The surface this antibody Fv covers combines exposed β-strands with neighbouring helices and loops. The target is a HicB family antitoxin from a Myxococcus type II toxin-antitoxin system, or possibly one domain of it.

Target sequence: MSCRRLSLIYSSKRTSSGWRVSITADGLAPVSEEAPTSDEAKTAAYASLQRLVDESEARGRPIRIEDYAVQTQFDPEEVFQ

Starting design: VH: QVQLVQSGAEVKKPGSSVKVSCKASGGSISDSIISWVRQAPGQGLEWMGWIIRFFKKKNYAQKFQGRVIITADESSNTAYMELNSLKSEDTAVYYCAKIANVKDDDDDDDDFKIFVIWGQGTMVTVSS VL: DIVLTQTPLSLPVSLGDQASISCRSSQSLVDDDGDTNLHWYLQKPGQSPKLLIYKVSNRYSGVPDRFSGSGSGTDFTLKISRVEAEDLGVYFCSQIDEDNRITFGAGTKLELK

The two are predicted to dock like this:
């Protein structure tokens, strides 16, 4: 049995009032950001992720996002419009 | 809607390098999987590699490992593909394309990956 | 590692004919969620490829219902019930796996007799 890679799931979904971008990453608290536009929600989510990474490093547990297996998931409206 | 516009055609000598740009407009591509695919004249499509800038992730097809460098610049919203040590068989149209992993909000088990948006292509001719 | 084999490589037709294009995978394309991730694209002369059918049988937005896809496991078929001039070009199947590794079929050129 091989060691399982660290996993990160990035999700962008349309909501009734705008957009929600979520990031779930092993060893970090979940991120969920909402904004009126997709780009604003994405920017906020990335900033929140960076803050969590910086906080983990400050606690002596450095995180390298490039080591994660990353999956991205997009709302059909963003893809099929 | 995001659109991908590529740099113009290039003529290169064997042994040189080419760097093709792929500029996005209408939205950021930083969280997108941007893939590079080439097509030799009269031939099929050949995947070269992809990048996701947000997460600093890259993957190269085995055939191109060591010769291809894929990068992206967030400030210009542009992805790049550089192919080194060019040979005549590298003559092809080079495409950038966005891969989407679509997930239906009502069905967490219904996701899939497709090529949705393609650049117009960049002809690279390698002639001796 | 996945190989997609298309047949025929060239398909001469008259307008109004039915057309059938085969794609065979070297291994199952069913993912962990039970979805079969086999897609069809059309590349018209001088253009970039465009999505036609996703997940075996689902027509992309704006694709006429004369196009249909079918198949399961490793054997897949694209059918055109009545070929029109705008349908001419190269059709290829494609898959993208869970690690975003990508395979294309060699393509089938749909052309006038």
């Amino acid at each position: 049995m091989s060691c399982r890679r660290l996993s990160l799931i990035y999700s962008s979904k349309r909501t009734s009032s705008g957009w929600r971008v979520s990031i779930t990453a092993d060893g970090l608290a979940p991120v969920s950001e909402e904004a009126p536009t997709s780009d604003e929600a994405k920017t906020a989510a990335y900033a929140s992720l960076q803050r969590l990474v910086d906080e983990s490093e400050a606690r002596g547990r450095p995180i390298r996002i490039e080591d994660y297996a990353v999956q991205t998931q997009f709302d059909p409206e963003e893809v099929f419009q | 809607q995001v659109q991908l516009v590529q740099s113009g055609a290039e003529v290169k000598k064997p042994g040189s390098s080419v760097k093709v740009s792929c500029k996005a407009s209408g939205g950021s591509i930083s969280d997108s999987i941007i893939s590079w695919v080439r097509q030799a004249p009269g031939q099929g499509l050949e995947w070269m590699g992809w990048i996701i800038r947000f997460f600093k992730k890259k993957n190269y097809a085995q055939k191109f490992q060591g010769r291809v460098i894929i990068t992206a610049d967030e400030s210009s919203n542009t992805a790049y593909m550089e192919l080194n040590s060019l040979k005549s068989e590298d003559t092809a149209v080079y495409y950038c394309a966005k891969i989407a992993n679509v997930k239906d909000d009502d069905d967490d088990d219904d996701d899939f990956k497709i090529f949705v948006i393609w650049g117009q292509g960049t002809m690279v001719t390698v002639s001796s | 590692d996945i190989v997609l084999t298309q047949t025929p490589l060239s398909l001469p037709v008259s307008l109004g004919d039915q057309a059938s294009i085969s794609c065979r995978s070297s291994q199952s394309l069913v993912d962990d969620d039970g979805d079969t991730n086999l897609h069809w694209y059309l590349q018209k002369p001088g253009q970039s490829p465009k999505l036609l059918i996703y997940k075996v049988s689902n027509r992309y937005s704006g694709v006429p219902d004369r196009f249909s896809g079918s198949g399961s496991g490793t054997d897949f078929t694209l059918k055109i019930s009545r070929v029109e001039a705008e349908d001419l070009g190269v059709y290829f199947c494609s898959q993208i796996d869970e690690d975003n590794r990508i395979t294309f079929g060699a393509g089938t050129k749909l052309e006038l007799k």

All structures and binding outcomes here are computed, not measured. Numbering is sequential along each chain, rather than by an antibody scheme. Binder residues are marked VH or VL, and unmarked residues belong to the target. Each mutant is compared with the baseline, the best design so far.

## Mutant 1

The swap VH F55V, in CDR-H2, makes predicted affinity much lower. VH Phe55 rests against the target's Leu8, Tyr10, Ile65 and Val70, a largely hydrophobic patch. With valine, no reliable complex emerges, probably because the short side chain cannot fill the space.

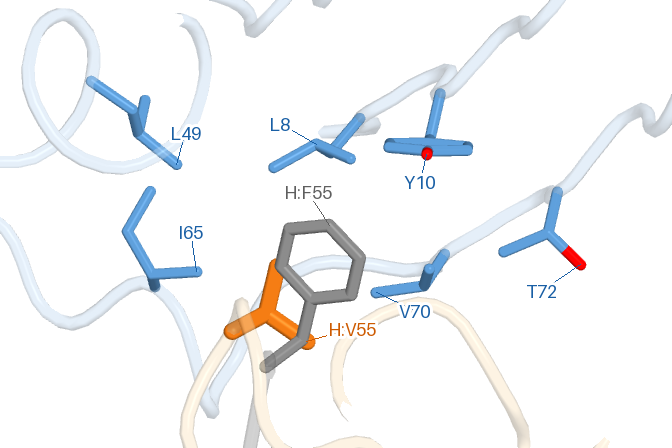
VH F55V near Leu8, Tyr10, Ile65 and Val70, with the old side chain gray, the new one orange and target residues blue. Here and below, any dashes link polar atoms that lie close in one sampled model; a bond that most other predictions lack is treated as absent in the text.

## Mutant 2

With VH R53I in CDR-H2 and VH D108E in CDR-H3, the design is expected to be a much weaker binder. Neither original residue holds a persistent target contact, so the contacts cannot explain why the binding pose becomes uncertain.

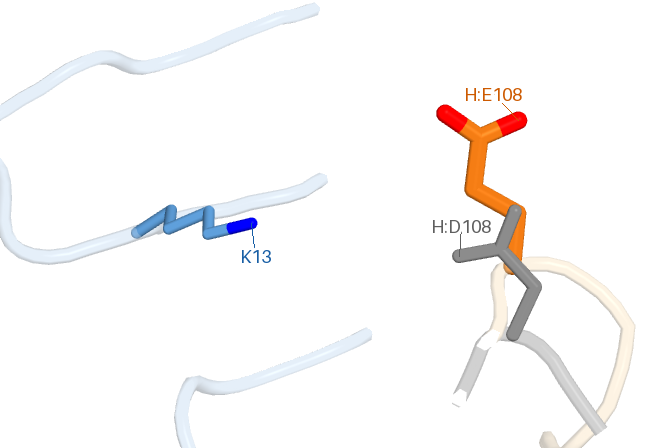
VH D108E near Lys13.

## Mutant 3

Predicted affinity is far lower after VH K57I in CDR-H2. The lysine lies along Glu66 and Val70 and hydrogen-bonds to the backbone of Glu66 and Tyr68. Isoleucine's side chain cannot donate hydrogen bonds, which may be why the complex no longer settles.

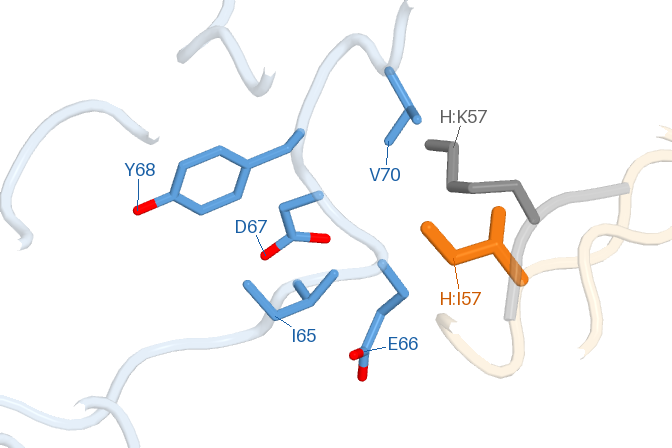
VH K57I near Glu66, Tyr68 and Val70.

## Mutant 4

Combining VH K103F in CDR-H3 with VL D35N in CDR-L1 gives higher predicted affinity. VH Phe103 keeps the lysine's contact with Gln73 and its backbone hydrogen bond to Phe74, while adding packing against Ser11 and Phe74. VL position 35 has no lasting contact either way. The broad ring is a plausible cause, though the swaps are not separated. Both enter the baseline.

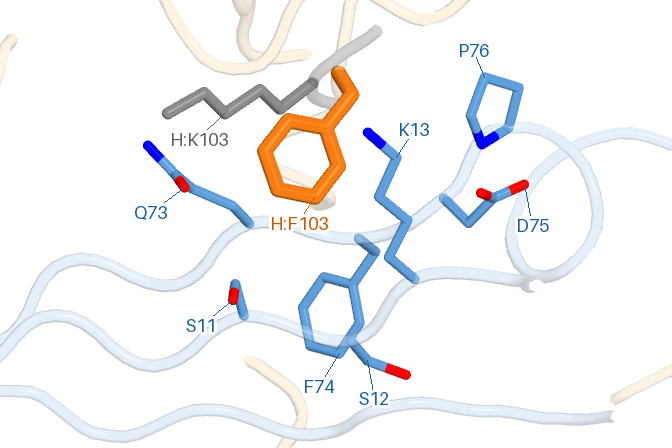
VH K103F near Ser11, Gln73 and Phe74.

## Mutant 5

VH F55L, paired with VL D99S in CDR-L3, is expected to make a far weaker binder. The changes remove the ring from the hydrophobic patch, which here includes Leu49, and the charge that VL Asp99 pairs with Arg5. No dependable pose remains, and either loss could be responsible.

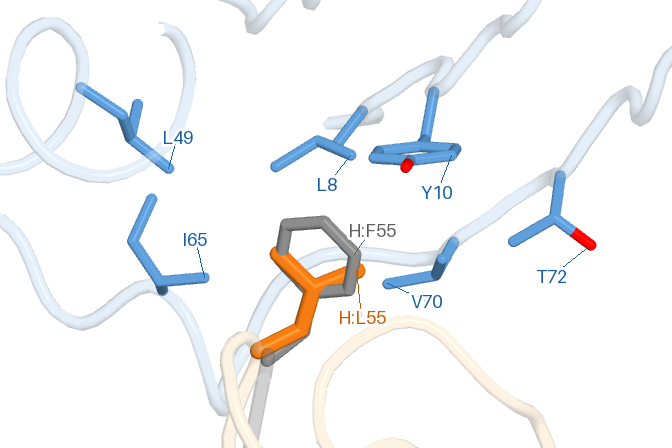
VH F55L near Leu8, Tyr10, Leu49, Ile65 and Val70.

## Mutant 6

VH D31Y in CDR-H1 and VH F103S together leave predicted affinity much lower. VH Asp31 hydrogen-bonds to Tyr10, forms a salt bridge with Lys42 and touches Phe74. Bulky, neutral tyrosine cannot supply that charge, and serine lacks the ring of VH Phe103. The mutant has no well-defined pose to show which matters more.

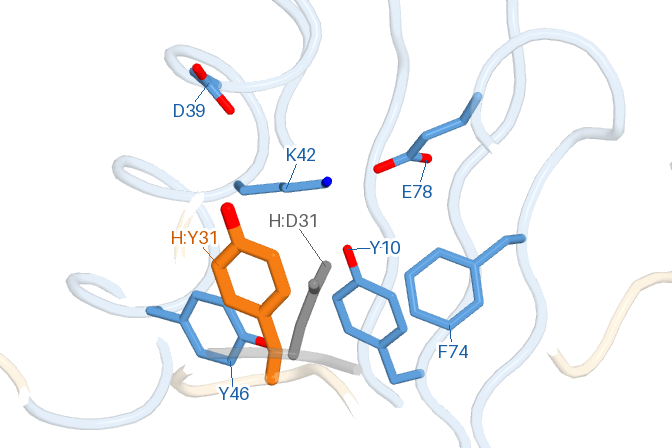
VH D31Y near Tyr10, Lys42 and Phe74.

## Mutant 7

Pairing VH F103S with VL D99W lowers predicted affinity. VH Ser103 retains the backbone bond to Phe74 but loses the packing against Ser11, Gln73 and Phe74. VL Trp99 gives up the Arg5 salt bridge without a replacement. Because a pose survives with serine here, the tyrosine probably contributed to the larger drop in mutant 6.

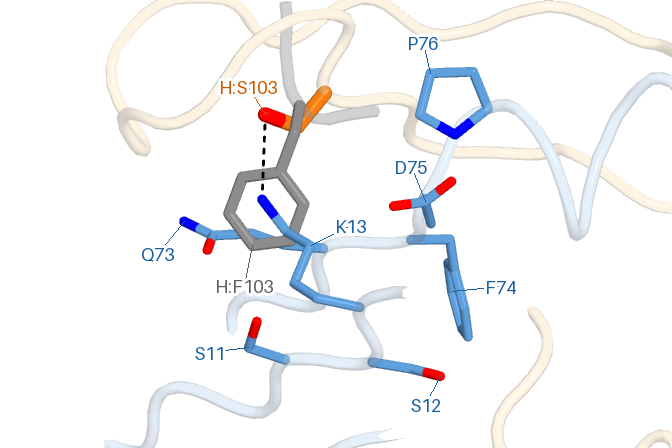
VH F103S near Ser11, Gln73 and Phe74.

## Mutant 8

VH D105M, in CDR-H3, leaves predicted affinity about the same. Methionine reaches Pro76, where aspartate had no stable contact, but this extra hydrophobic touch apparently adds little. The baseline keeps aspartate.

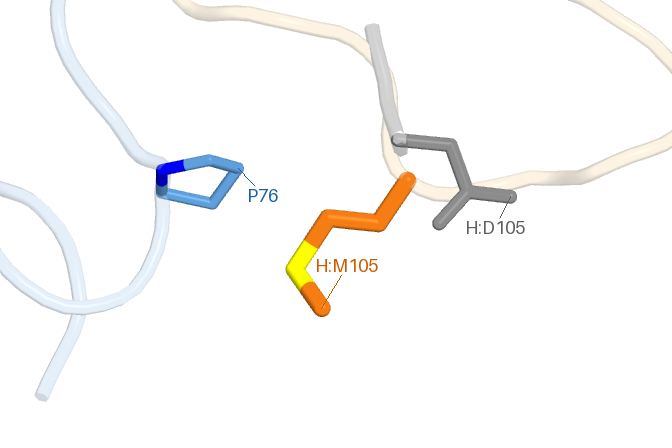
VH D105M near Pro76.

## Mutant 9

A much weaker binder is expected from VH I52F in CDR-H2. Isoleucine only grazes Val70 and Thr72, yet phenylalanine leaves the pose unresolved. The ring may crowd the target's strand or distort its own loop: light contact need not mean spare room.

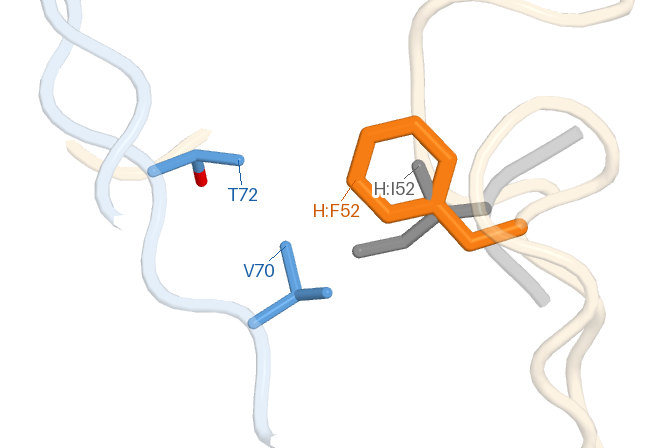
VH I52F near Val70 and Thr72.

## Mutant 10

Predicted affinity is essentially unchanged by VH D105G with VH D108N. VH position 105 makes no regular contact before or after. In this baseline VH Asp108 forms a salt bridge with Lys13, which asparagine merely brushes, so that charge pair seems dispensable. Neither swap is kept.

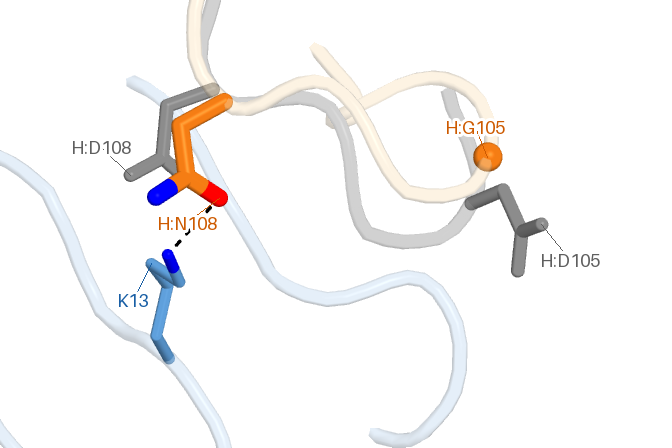
VH D108N and VH D105G, with Lys13.

## Mutant 11

The design with VH K56G, in CDR-H2, is expected to be a stronger binder. Lysine only skims Glu66, and glycine has no consistent contact, but VH Ile52 now packs against Val70. Glycine's backbone freedom may let the loop seat better. This mutant becomes the baseline.

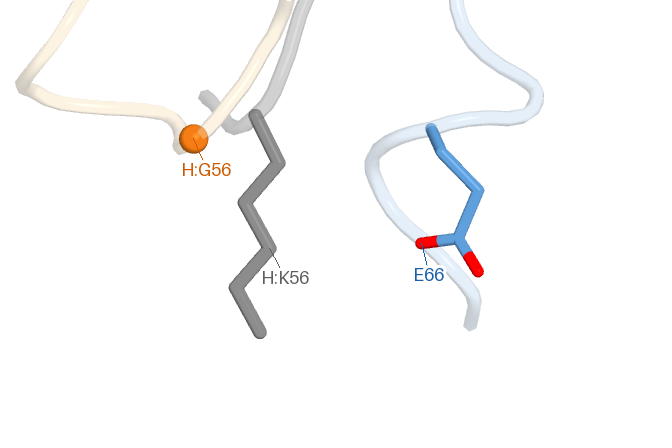
VH K56G near Glu66.

## Mutant 12

VH N101L and VH F115L, both in CDR-H3, bring much lower predicted affinity. VH Leu101 touches Gln71 and Gln73 but lacks asparagine's backbone bond to Phe74. VH Leu115 loses the ring's contacts with Val79 and Phe80. VH Phe103 also leaves Ser11 and Lys13, and VH Asp31 leaves Phe74, suggesting a wider shift that either swap might cause.

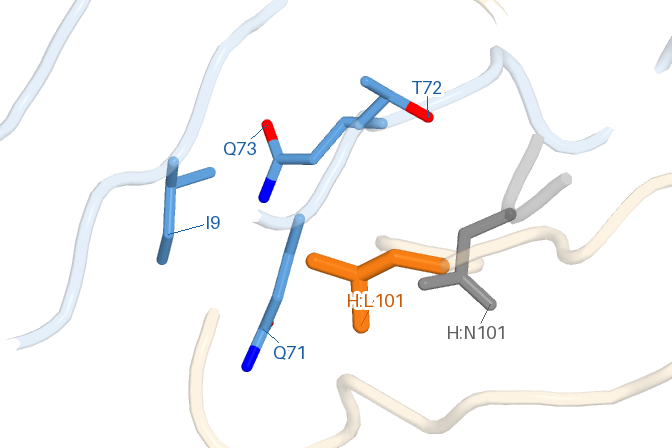
VH N101L near Gln71, Thr72 and Gln73.

## Mutant 13

Predicted affinity is higher with VH F115R and the CDR-L1 swap VL D32S. Arginine preserves the packing on Val79 and Phe80, presumably through its long stem and flat tip. VL position 32 has no firm contact in either form. Elsewhere, VH Asp107 gains a salt bridge with Lys13, while VH Ile52 loses its packing on Val70. Neither swap can be credited alone, and both carry forward.

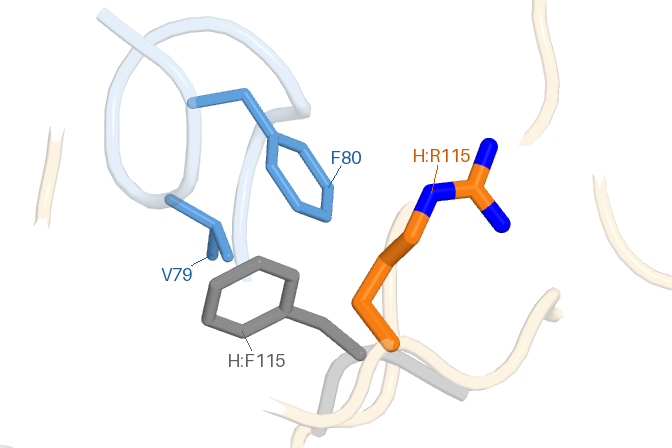
VH F115R near Val79 and Phe80.

## Mutant 14

With VH D31A and VH R115L, a far weaker binder is expected. VH Ala31 touches Tyr10 and Tyr46, bonding to the latter through its backbone, but loses the Tyr10 hydrogen bond and Lys42 salt bridge. VH Leu115 again misses Val79 and Phe80, and the VH Asp107 bridge to Lys13 disappears. New contacts elsewhere, including VH Ser28 with Asp39, apparently do not compensate.

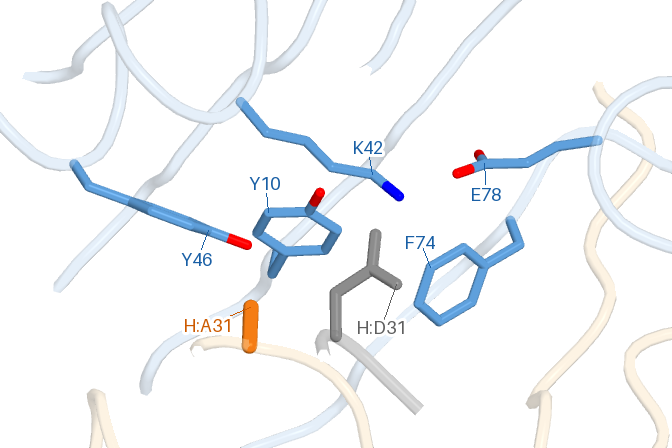
VH D31A near Tyr10, Lys42 and Tyr46.

## Mutant 15

On its own, VH N101K gives far lower predicted affinity. Lysine keeps the backbone bond to Phe74 but loses asparagine's hydrogen bond to the Thr72 backbone and its packing on Gln73. VH Phe112 also parts from Gln73. A short amide seems to suit this strand edge better than a long charged chain or, perhaps, leucine.

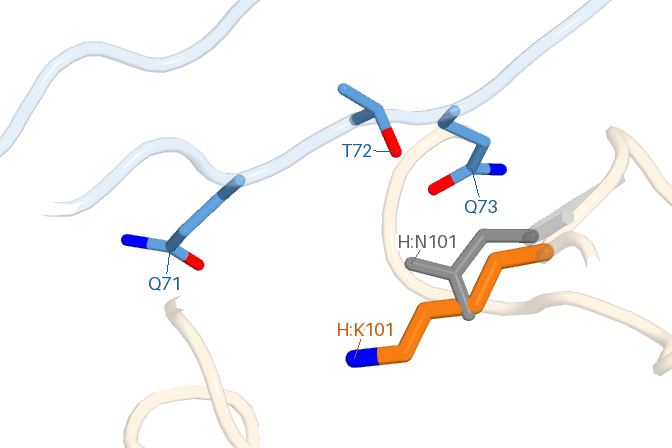
VH N101K near Gln71, Thr72 and Gln73.

## Mutant 16

The CDR-H2 pair VH F54G and VH F55L is expected to yield a much weaker binder. VH Phe54 lies against Tyr10, Lys42 and Tyr46, whereas glycine scarcely reaches Tyr46. VH Leu55 contacts Tyr46 and Val70 but leaves Leu8, Tyr10, Leu49 and Ile65. Although VH Ile52 regains Val70, the smaller residues probably leave the hydrophobic patch underfilled.

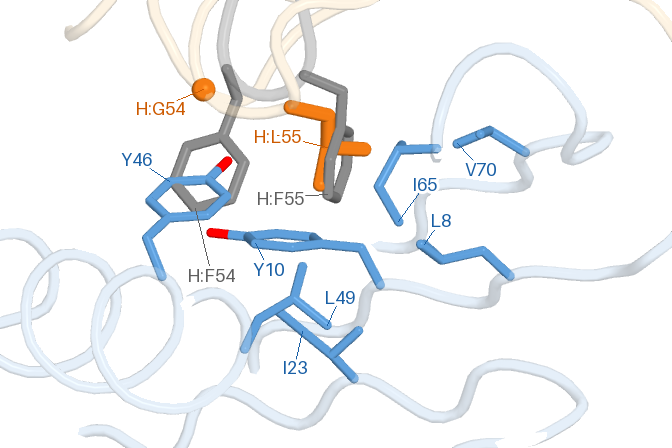
VH F55L and VH F54G near Leu8, Tyr10, Tyr46, Leu49, Ile65 and Val70.

## Mutant 17

VH D111N, in CDR-H3, makes no appreciable difference to predicted affinity. Neither residue maintains contact with the target, so this charge appears unimportant to the interface. The baseline stands.

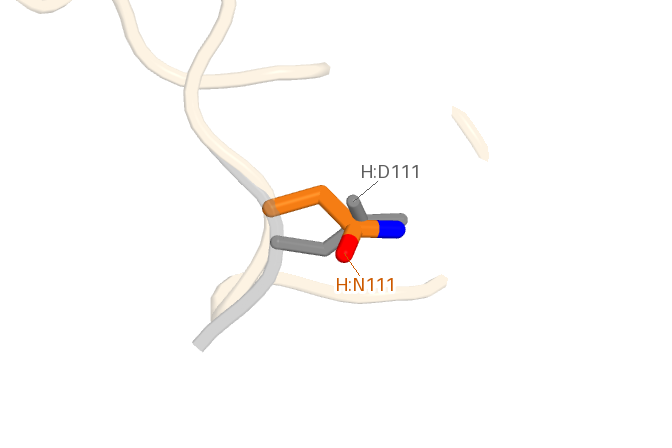
VH D111N, with no target residue close enough to draw.

## What the predictions favor

The best design is mutant 13, carrying VH K56G, K103F and F115R with VL D32S and D35N. Its interface is modelled with confidence, and its predicted affinity is much higher than the starting design's.

Final design: VH: QVQLVQSGAEVKKPGSSVKVSCKASGGSISDSIISWVRQAPGQGLEWMGWIIRFFGKKNYAQKFQGRVIITADESSNTAYMELNSLKSEDTAVYYCAKIANVFDDDDDDDDFKIRVIWGQGTMVTVSS VL: DIVLTQTPLSLPVSLGDQASISCRSSQSLVDSDGNTNLHWYLQKPGQSPKLLIYKVSNRYSGVPDRFSGSGSGTDFTLKISRVEAEDLGVYFCSQIDEDNRITFGAGTKLELK

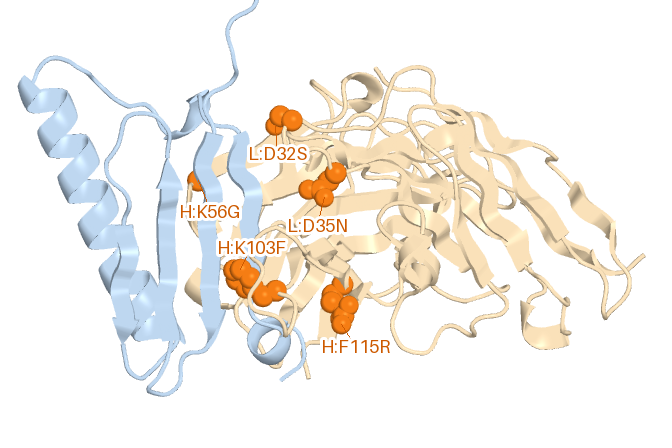
The final complex, with the target pale blue, the binder pale orange and side chains that differ from the start as orange spheres.

The predictions favor aromatic rings at VH 54 and 55, covering the patch around Leu8, Tyr10, Tyr46, Leu49, Ile65 and Val70. Nearby, they favor lysine at VH 57 to bond with the target backbone, and glycine at VH 56. In CDR-H3, asparagine at VH 101 suits the Thr72–Phe74 strand. The clearest evidence concerns VH 55, 56, 57 and 101, each changed alone.

Paired swaps more tentatively support a ring at VH 103, aspartate at VH 31 facing Tyr10 and Lys42, aspartate at VL 99 facing Arg5, and arginine or phenylalanine at VH 115 against Val79 and Phe80.

Avoid shrinking the CDR-H2 rings, adding bulk at VH 52, putting leucine at VH 115 or replacing backbone-binding polar side chains with hydrophobic ones. Removing the charge at VH 105, 108 or 111 offers little predicted gain.